Side chains at the interface of a minibinder and mRNA interferase

An arginine on a loop near the N terminus of the target, mRNA interferase, offered a positive charge in a site rich in leucines and amide side chains. A 77-residue minibinder was varied against this site. Structures and binding outcomes alike were computed, and nothing was measured.

Target sequence: MDVHCGEIKRGEIYWVDFGKTKGSEQGGKRPALVVQNNIGNKHSPTTIVVAITSKRKPNLPTHVILEKDALNGLSSDSLVTCEQIKTIDKARLLDKIGEISPKKQKEVNRAMQISLQTLLMEHSC

Starting binder: MSPRERRRVRRGMRRLRRRLRRARRRARRAGLDAVLVDEMLEILDMLLSRPAPELSEDIVDYLFSAGQDAIADVAAQ

A model of the two together, with the target as the first chain:
């Protein structure tokens, strides 16, 4: 897979080269969902992604199920893990896999909100 | 993140909150959808109501990105 050279948009799914793992982060080449706003996607050398996995995970309010379909281009039903937020250089974006529907974008927006609220509440303790 | 960096981030978050409040007022006067702005204001009010929290750079980047997107969403209506 080659580095992606086109415009990227929020809601698109790419293969991403996460490199070597440290700790609990998933490394290697993995699907990820672009969550950065499109002004940033156009003008910044970086974007923001959340991880996608086909592994079984507990159902958490910060996870969004993506049933495989022609729009998202996933090879299996997958999970968007909205708590795994990462700023990456666009050079780490490889082939585009697909994109999520507007309905799934709304679910991701809500799951991102919950992830942030949970993080802030944990730090207050 | 250093105490200086945390203060700079906090100032930026206050500026973002002010911009979000302006976008909310515009949306309310014009009958526009402000859901994304309301959600971001909830997060920023929570963040700014406490001493400078430690947040990763990834989280800070996302907060600014999401806030800007919410403002643009109102402006596009």
């Amino acid at each position: 897979m080659d580095v992606h050279c086109g415009e990227i948009k929020r809601g698109e799914i790419y293969w991403v080269d996460f490199g070597k793992t440290k700790g609990s982060e998933q490394g290697g080449k993995r699907p990820a969902l672009v969550v950065q706003n499109n002004i940033g996607n156009k003008h910044s050398p970086t974007t923001i992604v959340v991880a996608i996995t086909s592994k079984r995970k507990p159902n958490l309010p910060t996870h969004v199920i993506l049933e495989k379909d022609a729009l998202n281009g996933l090879s299996s039903d997958s999970l968007v893990t909205c708590e795994q937020i990462k700023t990456i250089d666009k050079a780490r974006l490889l082939d585009k896999i697909g994109e999520i529907s507007p309905k799934k974008q709304k679910e991701v927006n809500r799951a991102m909100q919950i992830s942030l609220q949970t993080l802030l509440m944990e730090h207050s303790c | 993140m250093s105490p200086r960096e945390r203060r700079r981030v906090r100032r930026g978050m206050r500026r973002l909150r002010r911009r979000l409040r302006r976008a909310r007022r515009r949306a309310r006067r014009a009958g526009l959808d402000a859901v994304l702005v309301d959600e971001m204001l909830e997060i920023l009010d929570m963040l700014l109501s406490r001493p400078a929290p430690e947040l990763s750079e990834d989280i800070v980047d996302y907060l600014f990105s999401a806030g800007q997107d919410a403002i643009a969403d109102v402006a596009a209506q």

The binder's second helix laid I43, M46 and L47 along the target helix bearing Q113, L116 and L120. Its third helix set Y62 among hydrophobic side chains, with polar contacts from D58, D61, S65 and D69. Each variant was made from, and compared with, the working design, meaning the best so far. All changes were in the binder.

From what the model said, L36→Y/I43→R likely diminished binding greatly, leaving no reliable pose. L36 had only grazed target N109, whereas I43 had rested on target Q113, L116 and Q117. Burying a charge there was plausibly costly, though the tyrosine may have contributed.

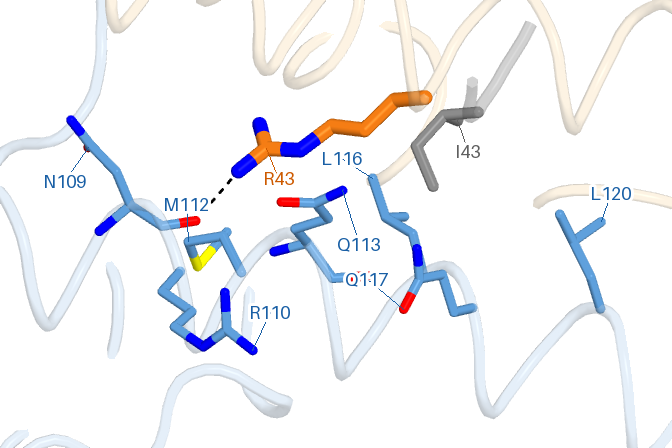
I43→R near target Q113, L116 and Q117, with the old side chain gray, the new one orange and target residues blue. Dashes in these pictures mark polar contacts in a single prediction; only those that persist from model to model count as bonds in the text.

The M46→V/S65→Q substitutions sharply reduced predicted affinity, and the binder could not be placed with confidence. M46 had covered target L120, and S65 had hydrogen-bonded to target N37. Valine may have been too short for one role, or glutamine too long for the other.

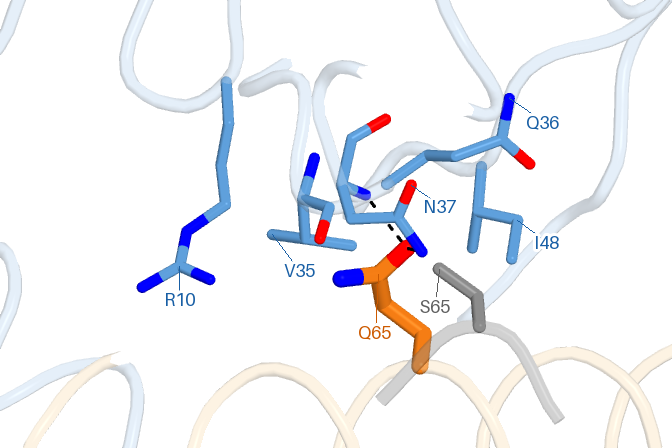
S65→Q beside target V35, Q36 and N37.

The modelled interface after L55→F/D58→N/D69→E was plausibly much less stable. F55 settled on target L120 and E69 kept the salt bridge to target R10, but neutral N58 gave up the one to target K86. Binder E39 and I43 also lost contacts with target Q113, as did binder I59 with target L116.

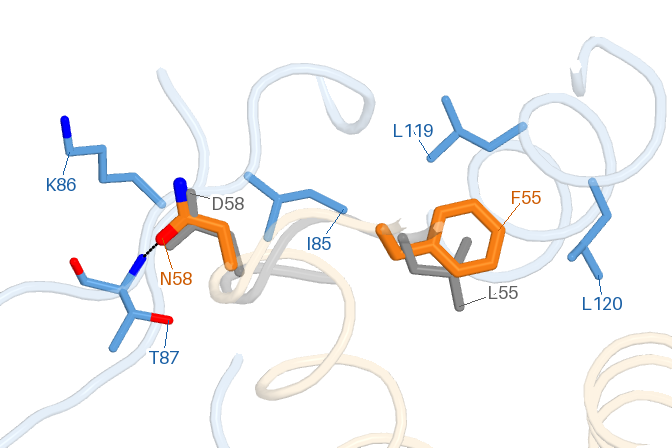
D58→N and L55→F with target K86, T87, L119 and L120.

In summary, M46→I/I59→F/L63→F was a large predicted setback, with no dependable pose. The old side chains had lain against target L116, L119 and L120. All the replacements were hydrophobic too, which suggested a problem of shape or bulk.

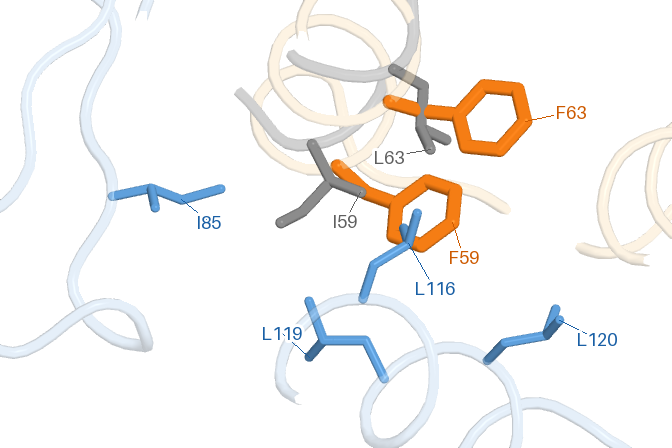
I59→F and L63→F near target L116, L119 and L120.

When L47→V/D69→E was evaluated, it was predicted to bind far more strongly, and it became the working design. V47 still met target L120. E69, one methylene longer than aspartate, lay against target R10 as well as pairing with its charge. That reach may have helped, but neither change was tested alone, and the same glutamate had appeared in an earlier losing variant.

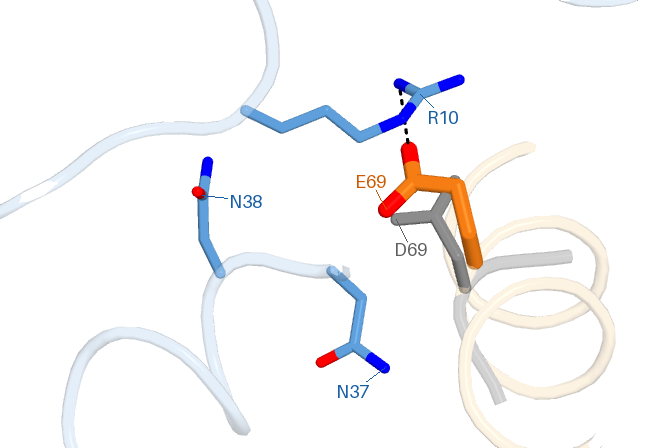
D69→E beside target R10, N37 and N38.

According to the model, E54→Q/S65→Q likely weakened binding severely, and no convincing pose emerged. E54 had scarcely reached target H123, while S65 had touched target Q36 and hydrogen-bonded to N37. This second failure with glutamine at 65 cast suspicion on it without isolating it.

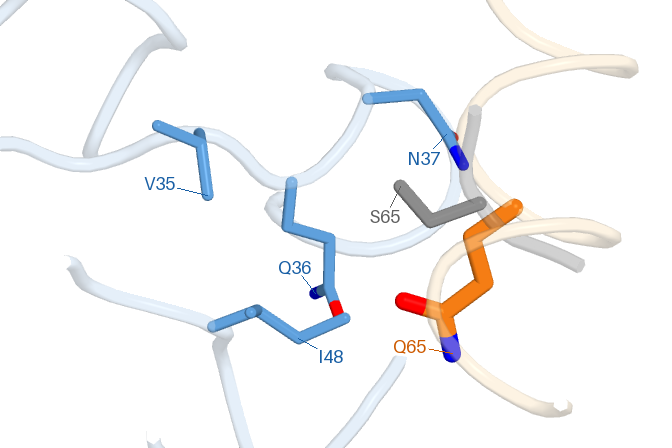
S65→Q with target Q36, N37 and I48.

The M46→E/E69→L substitutions greatly reduced computed affinity. E46 hardly reached target L120, a poor partner for a carboxylate. L69 still lay against target R10 but could form no salt bridge. Each position had thus lost its chemical match, and binder L36 and S65 shed contacts too.

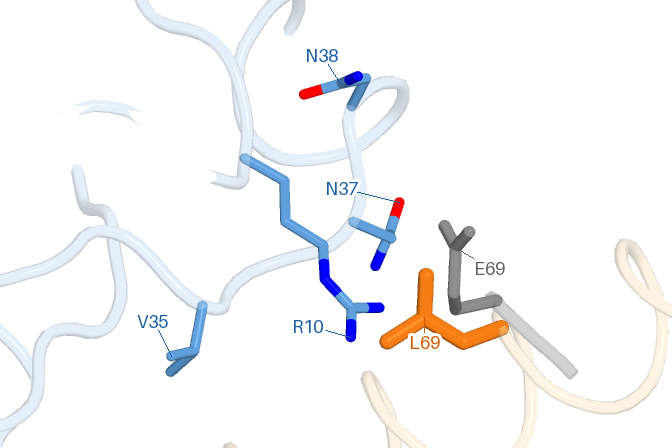
E69→L beside target R10 and N37.

After E54→Q/Y62→A/E69→R, the predicted interface was far less stable and its geometry uncertain. Alanine removed the ring that had nestled among target V35, I48, M112 and L116, and arginine put a like charge where glutamate had paired with target R10. Either could have been damaging.

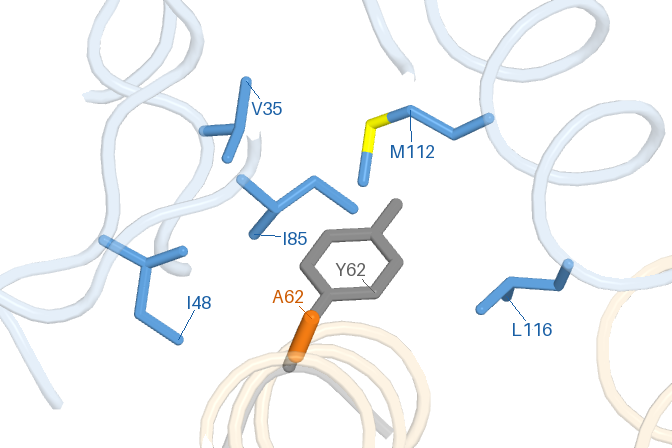
Y62→A amid target V35, I48, M112 and L116.

Taken together, E39→G/I43→L/R50→H was a predicted improvement, and all three changes were carried forward. G39 surrendered a salt bridge to target R110 but kept its backbone hydrogen bond to target Q113. L43 met the same residues as isoleucine had, and H50 rested on target S124, which arginine had only brushed. In the binder's loop, E54 gained a backbone hydrogen bond to target H123 and L55 reached target L120, although binder L63 left target L116. A better-seated loop may have outweighed the losses.

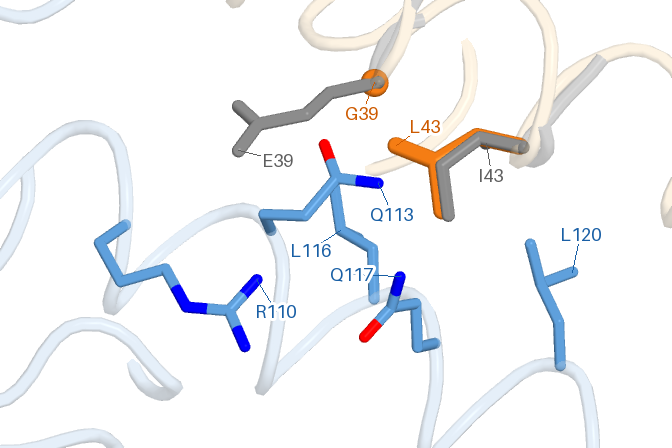
I43→L and E39→G with target R110, Q113, L116 and L120.

On evaluation, G39→N/D58→Q was expected to bind far more weakly than the new working design. N39 added packing against target Q113, but Q58 lost the aspartate's hydrogen bonds to target T87. Binder L43 also parted from target L120, and the loop's bond to target H123 disappeared.

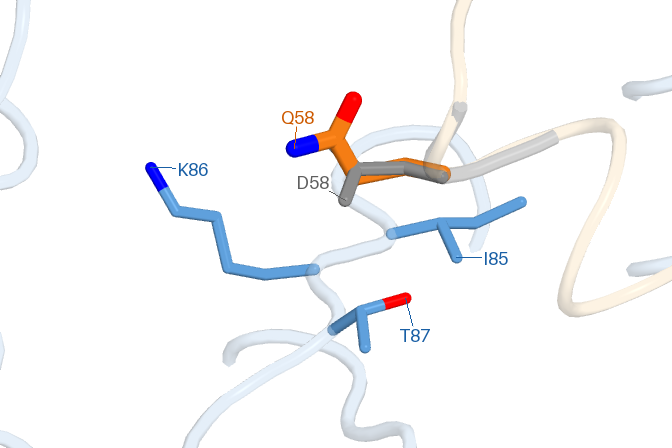
D58→Q beside target I85, K86 and T87.

By the model's account, M46→S/D58→E likely diminished binding a great deal. S46 traded packing on target L120 and M121 for a hydrogen bond to Q117. E58 kept its charge, yet left target K86 and stopped hydrogen-bonding to T87, suggesting that length mattered at this position.

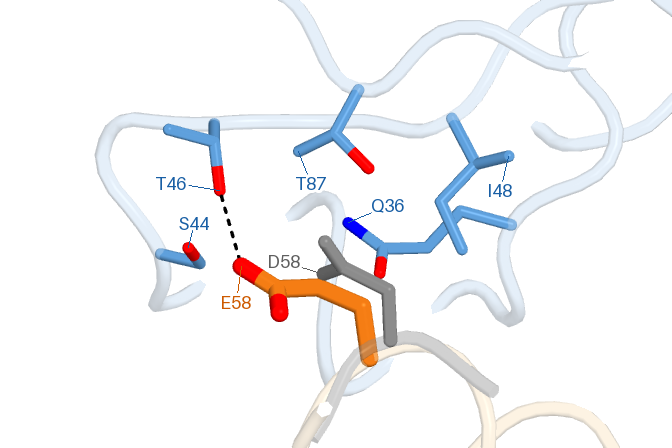
D58→E near target I48 and T87, with the old binder laid onto the new pose.

The E54→H/L55→E/S65→N substitutions cut predicted affinity steeply. H54 touched target H123 without the former backbone bond, and charged E55 abandoned target L120. N65 gained a hydrogen bond to target N37, which was apparently insufficient compensation.

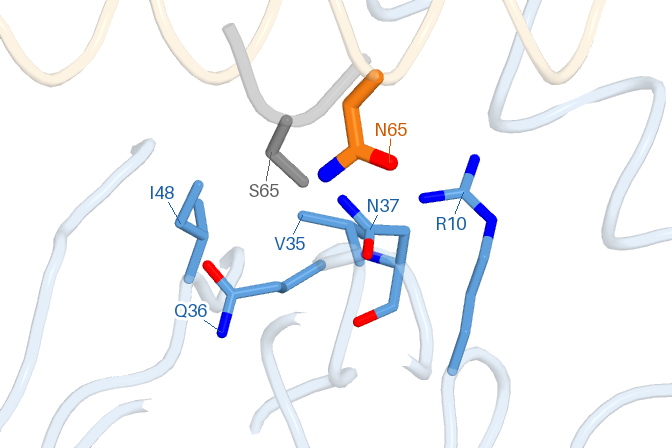
S65→N beside target Q36 and N37.

With G39→H/L43→V/I59→W, the modelled interface was plausibly much less stable, and no trustworthy pose remained. All three positions had faced the target helix carrying Q113 and L116. Histidine or tryptophan may have crowded it, or valine may have fallen short of the leucine's reach.

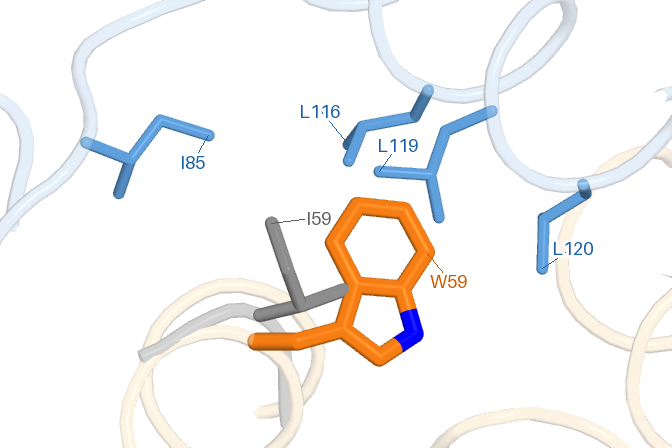
I59→W near target L116, L119 and L120, with the variant laid onto the earlier design's pose.

Overall, I59→L/Y62→V was a major setback in the prediction. L59 only skimmed target L116. V62 retained target I48 and L116 but no longer reached V35 or M112, consistent with a surface that needed a larger side chain. New contacts from binder D33 and L36 to target K106 did not rescue the variant.

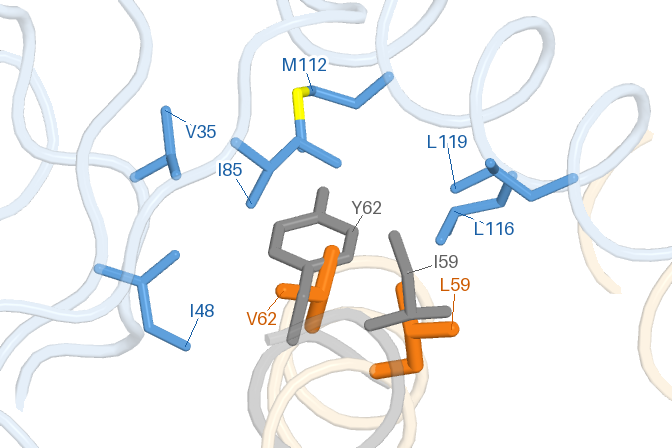
Y62→V and I59→L among target V35, I48, M112 and L116.

Once evaluated, M40→S/L55→Y was predicted to bind more weakly than the working design. Binder position 40 stayed marginal to target Q113. Y55 lost the leucine's hold on target L120, and the neighbouring bond to target H123 went too, making the loop the likelier source of the decline.

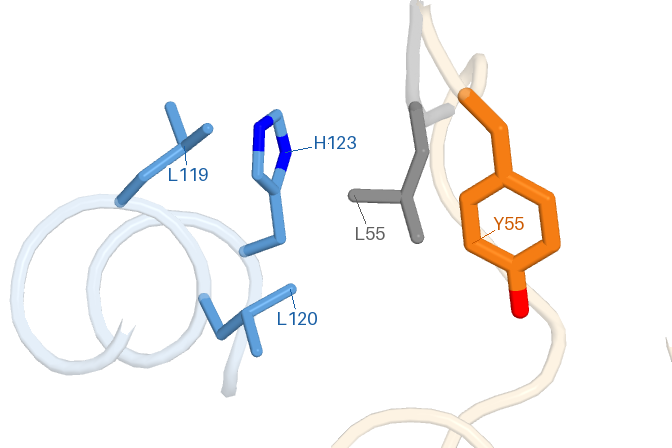
L55→Y near target L119, L120 and H123.

From what the model said, L43→Q/L55→I likely impaired binding heavily. Q43 hydrogen-bonded to the backbone of target Q113 and still touched L116, but gave up Q117 and L120. Binder I55 made only glancing contact. Both changes uncovered target L120, a plausible reason for the loss.

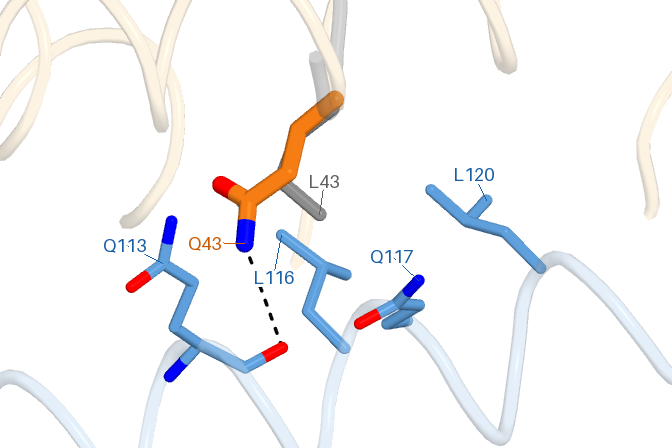
L43→Q with target Q113, L116, Q117 and L120.

The L36→V/M40→N substitutions reduced predicted affinity. The shorter V36 no longer reached target N109, while N40, like methionine, merely brushed target Q113. The lost packing may have mattered, though an effect of asparagine on the binder's helix was also possible.

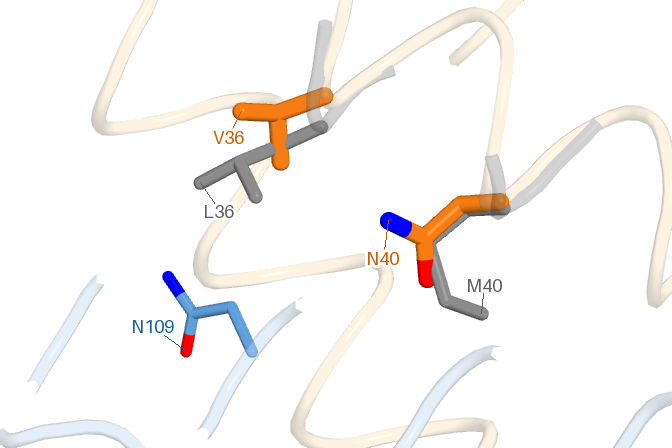
L36→V and M40→N with target N109.

The computed interface after E42→H/L55→M was plausibly far less stable. H42 lay against target Q117 without the glutamate's hydrogen bond, and M55 still met target L120. These modest differences hardly explained the size of the drop, but contacts shifted elsewhere, and binder G39 and E54 lost their backbone bonds to the target.

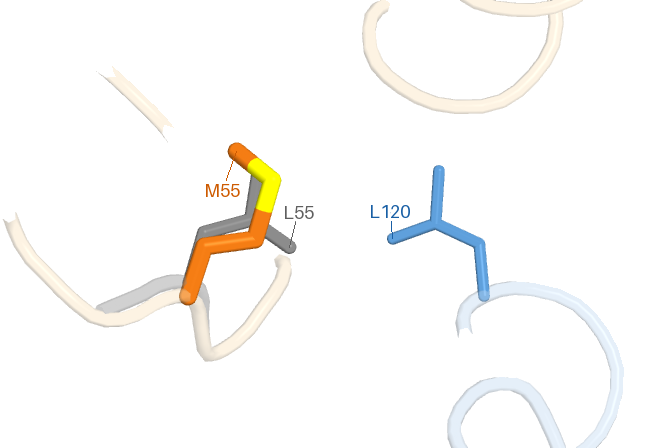
L55→M beside target L120, with the old binder laid onto the new pose.

In sum, L36→I/S65→L was a large predicted setback that left the binder without a credible placement. L36 had rested on target N109, and S65 had hydrogen-bonded to the backbone of target N37. Leucine at 65 brought bulk and no hydroxyl, probably a poor fit, though the change at 36 could not be excluded.

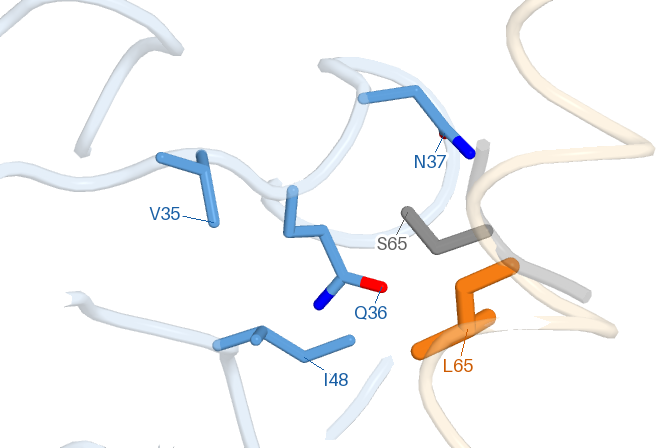
S65→L near target V35, Q36 and N37.

The best design overall carried E39→G/I43→L/L47→V/R50→H/D69→E. It was predicted to bind far better than the start, through a confidently modelled interface.

Final binder: MSPRERRRVRRGMRRLRRRLRRARRRARRAGLDAVLVDGMLELLDMVLSHPAPELSEDIVDYLFSAGQEAIADVAAQ

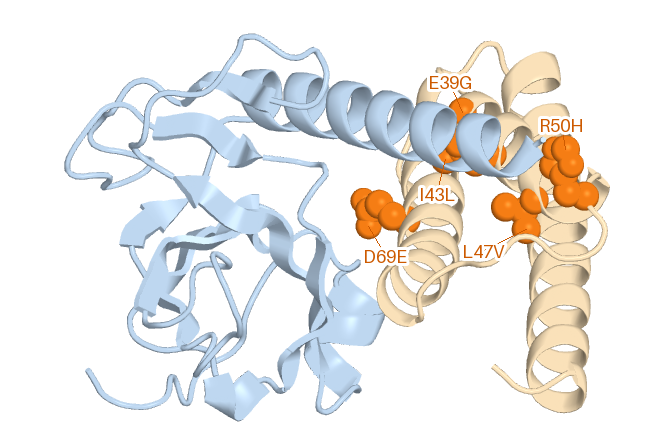
The whole final complex, with the target pale blue, the binder pale orange and side chains that differ from the start as orange spheres.

Because changes always came in groups, preferences at single positions remained inferences. The predictions favored a hydrophobic cover for target L116 and L120, supplied by binder L43, M46, V47, L55 and I59, with the large ring of binder Y62 extending to target V35, I48 and M112. Around this core they favored polar side chains of particular lengths: aspartate at 58 for target K86 and T87, a small serine at 65 for target N37, and glutamate at 69 for target R10. The best model also kept binder L36 on target N109, binder E42 bonded to target Q117, and backbone bonds from binder positions 39 and 54 to target Q113 and H123. The predictions disfavored variants that put charged or polar groups on the target's leucines, aromatic bulk at binder position 59, a small residue at 62, anything larger than serine at 65, or a residue lacking negative charge at 69.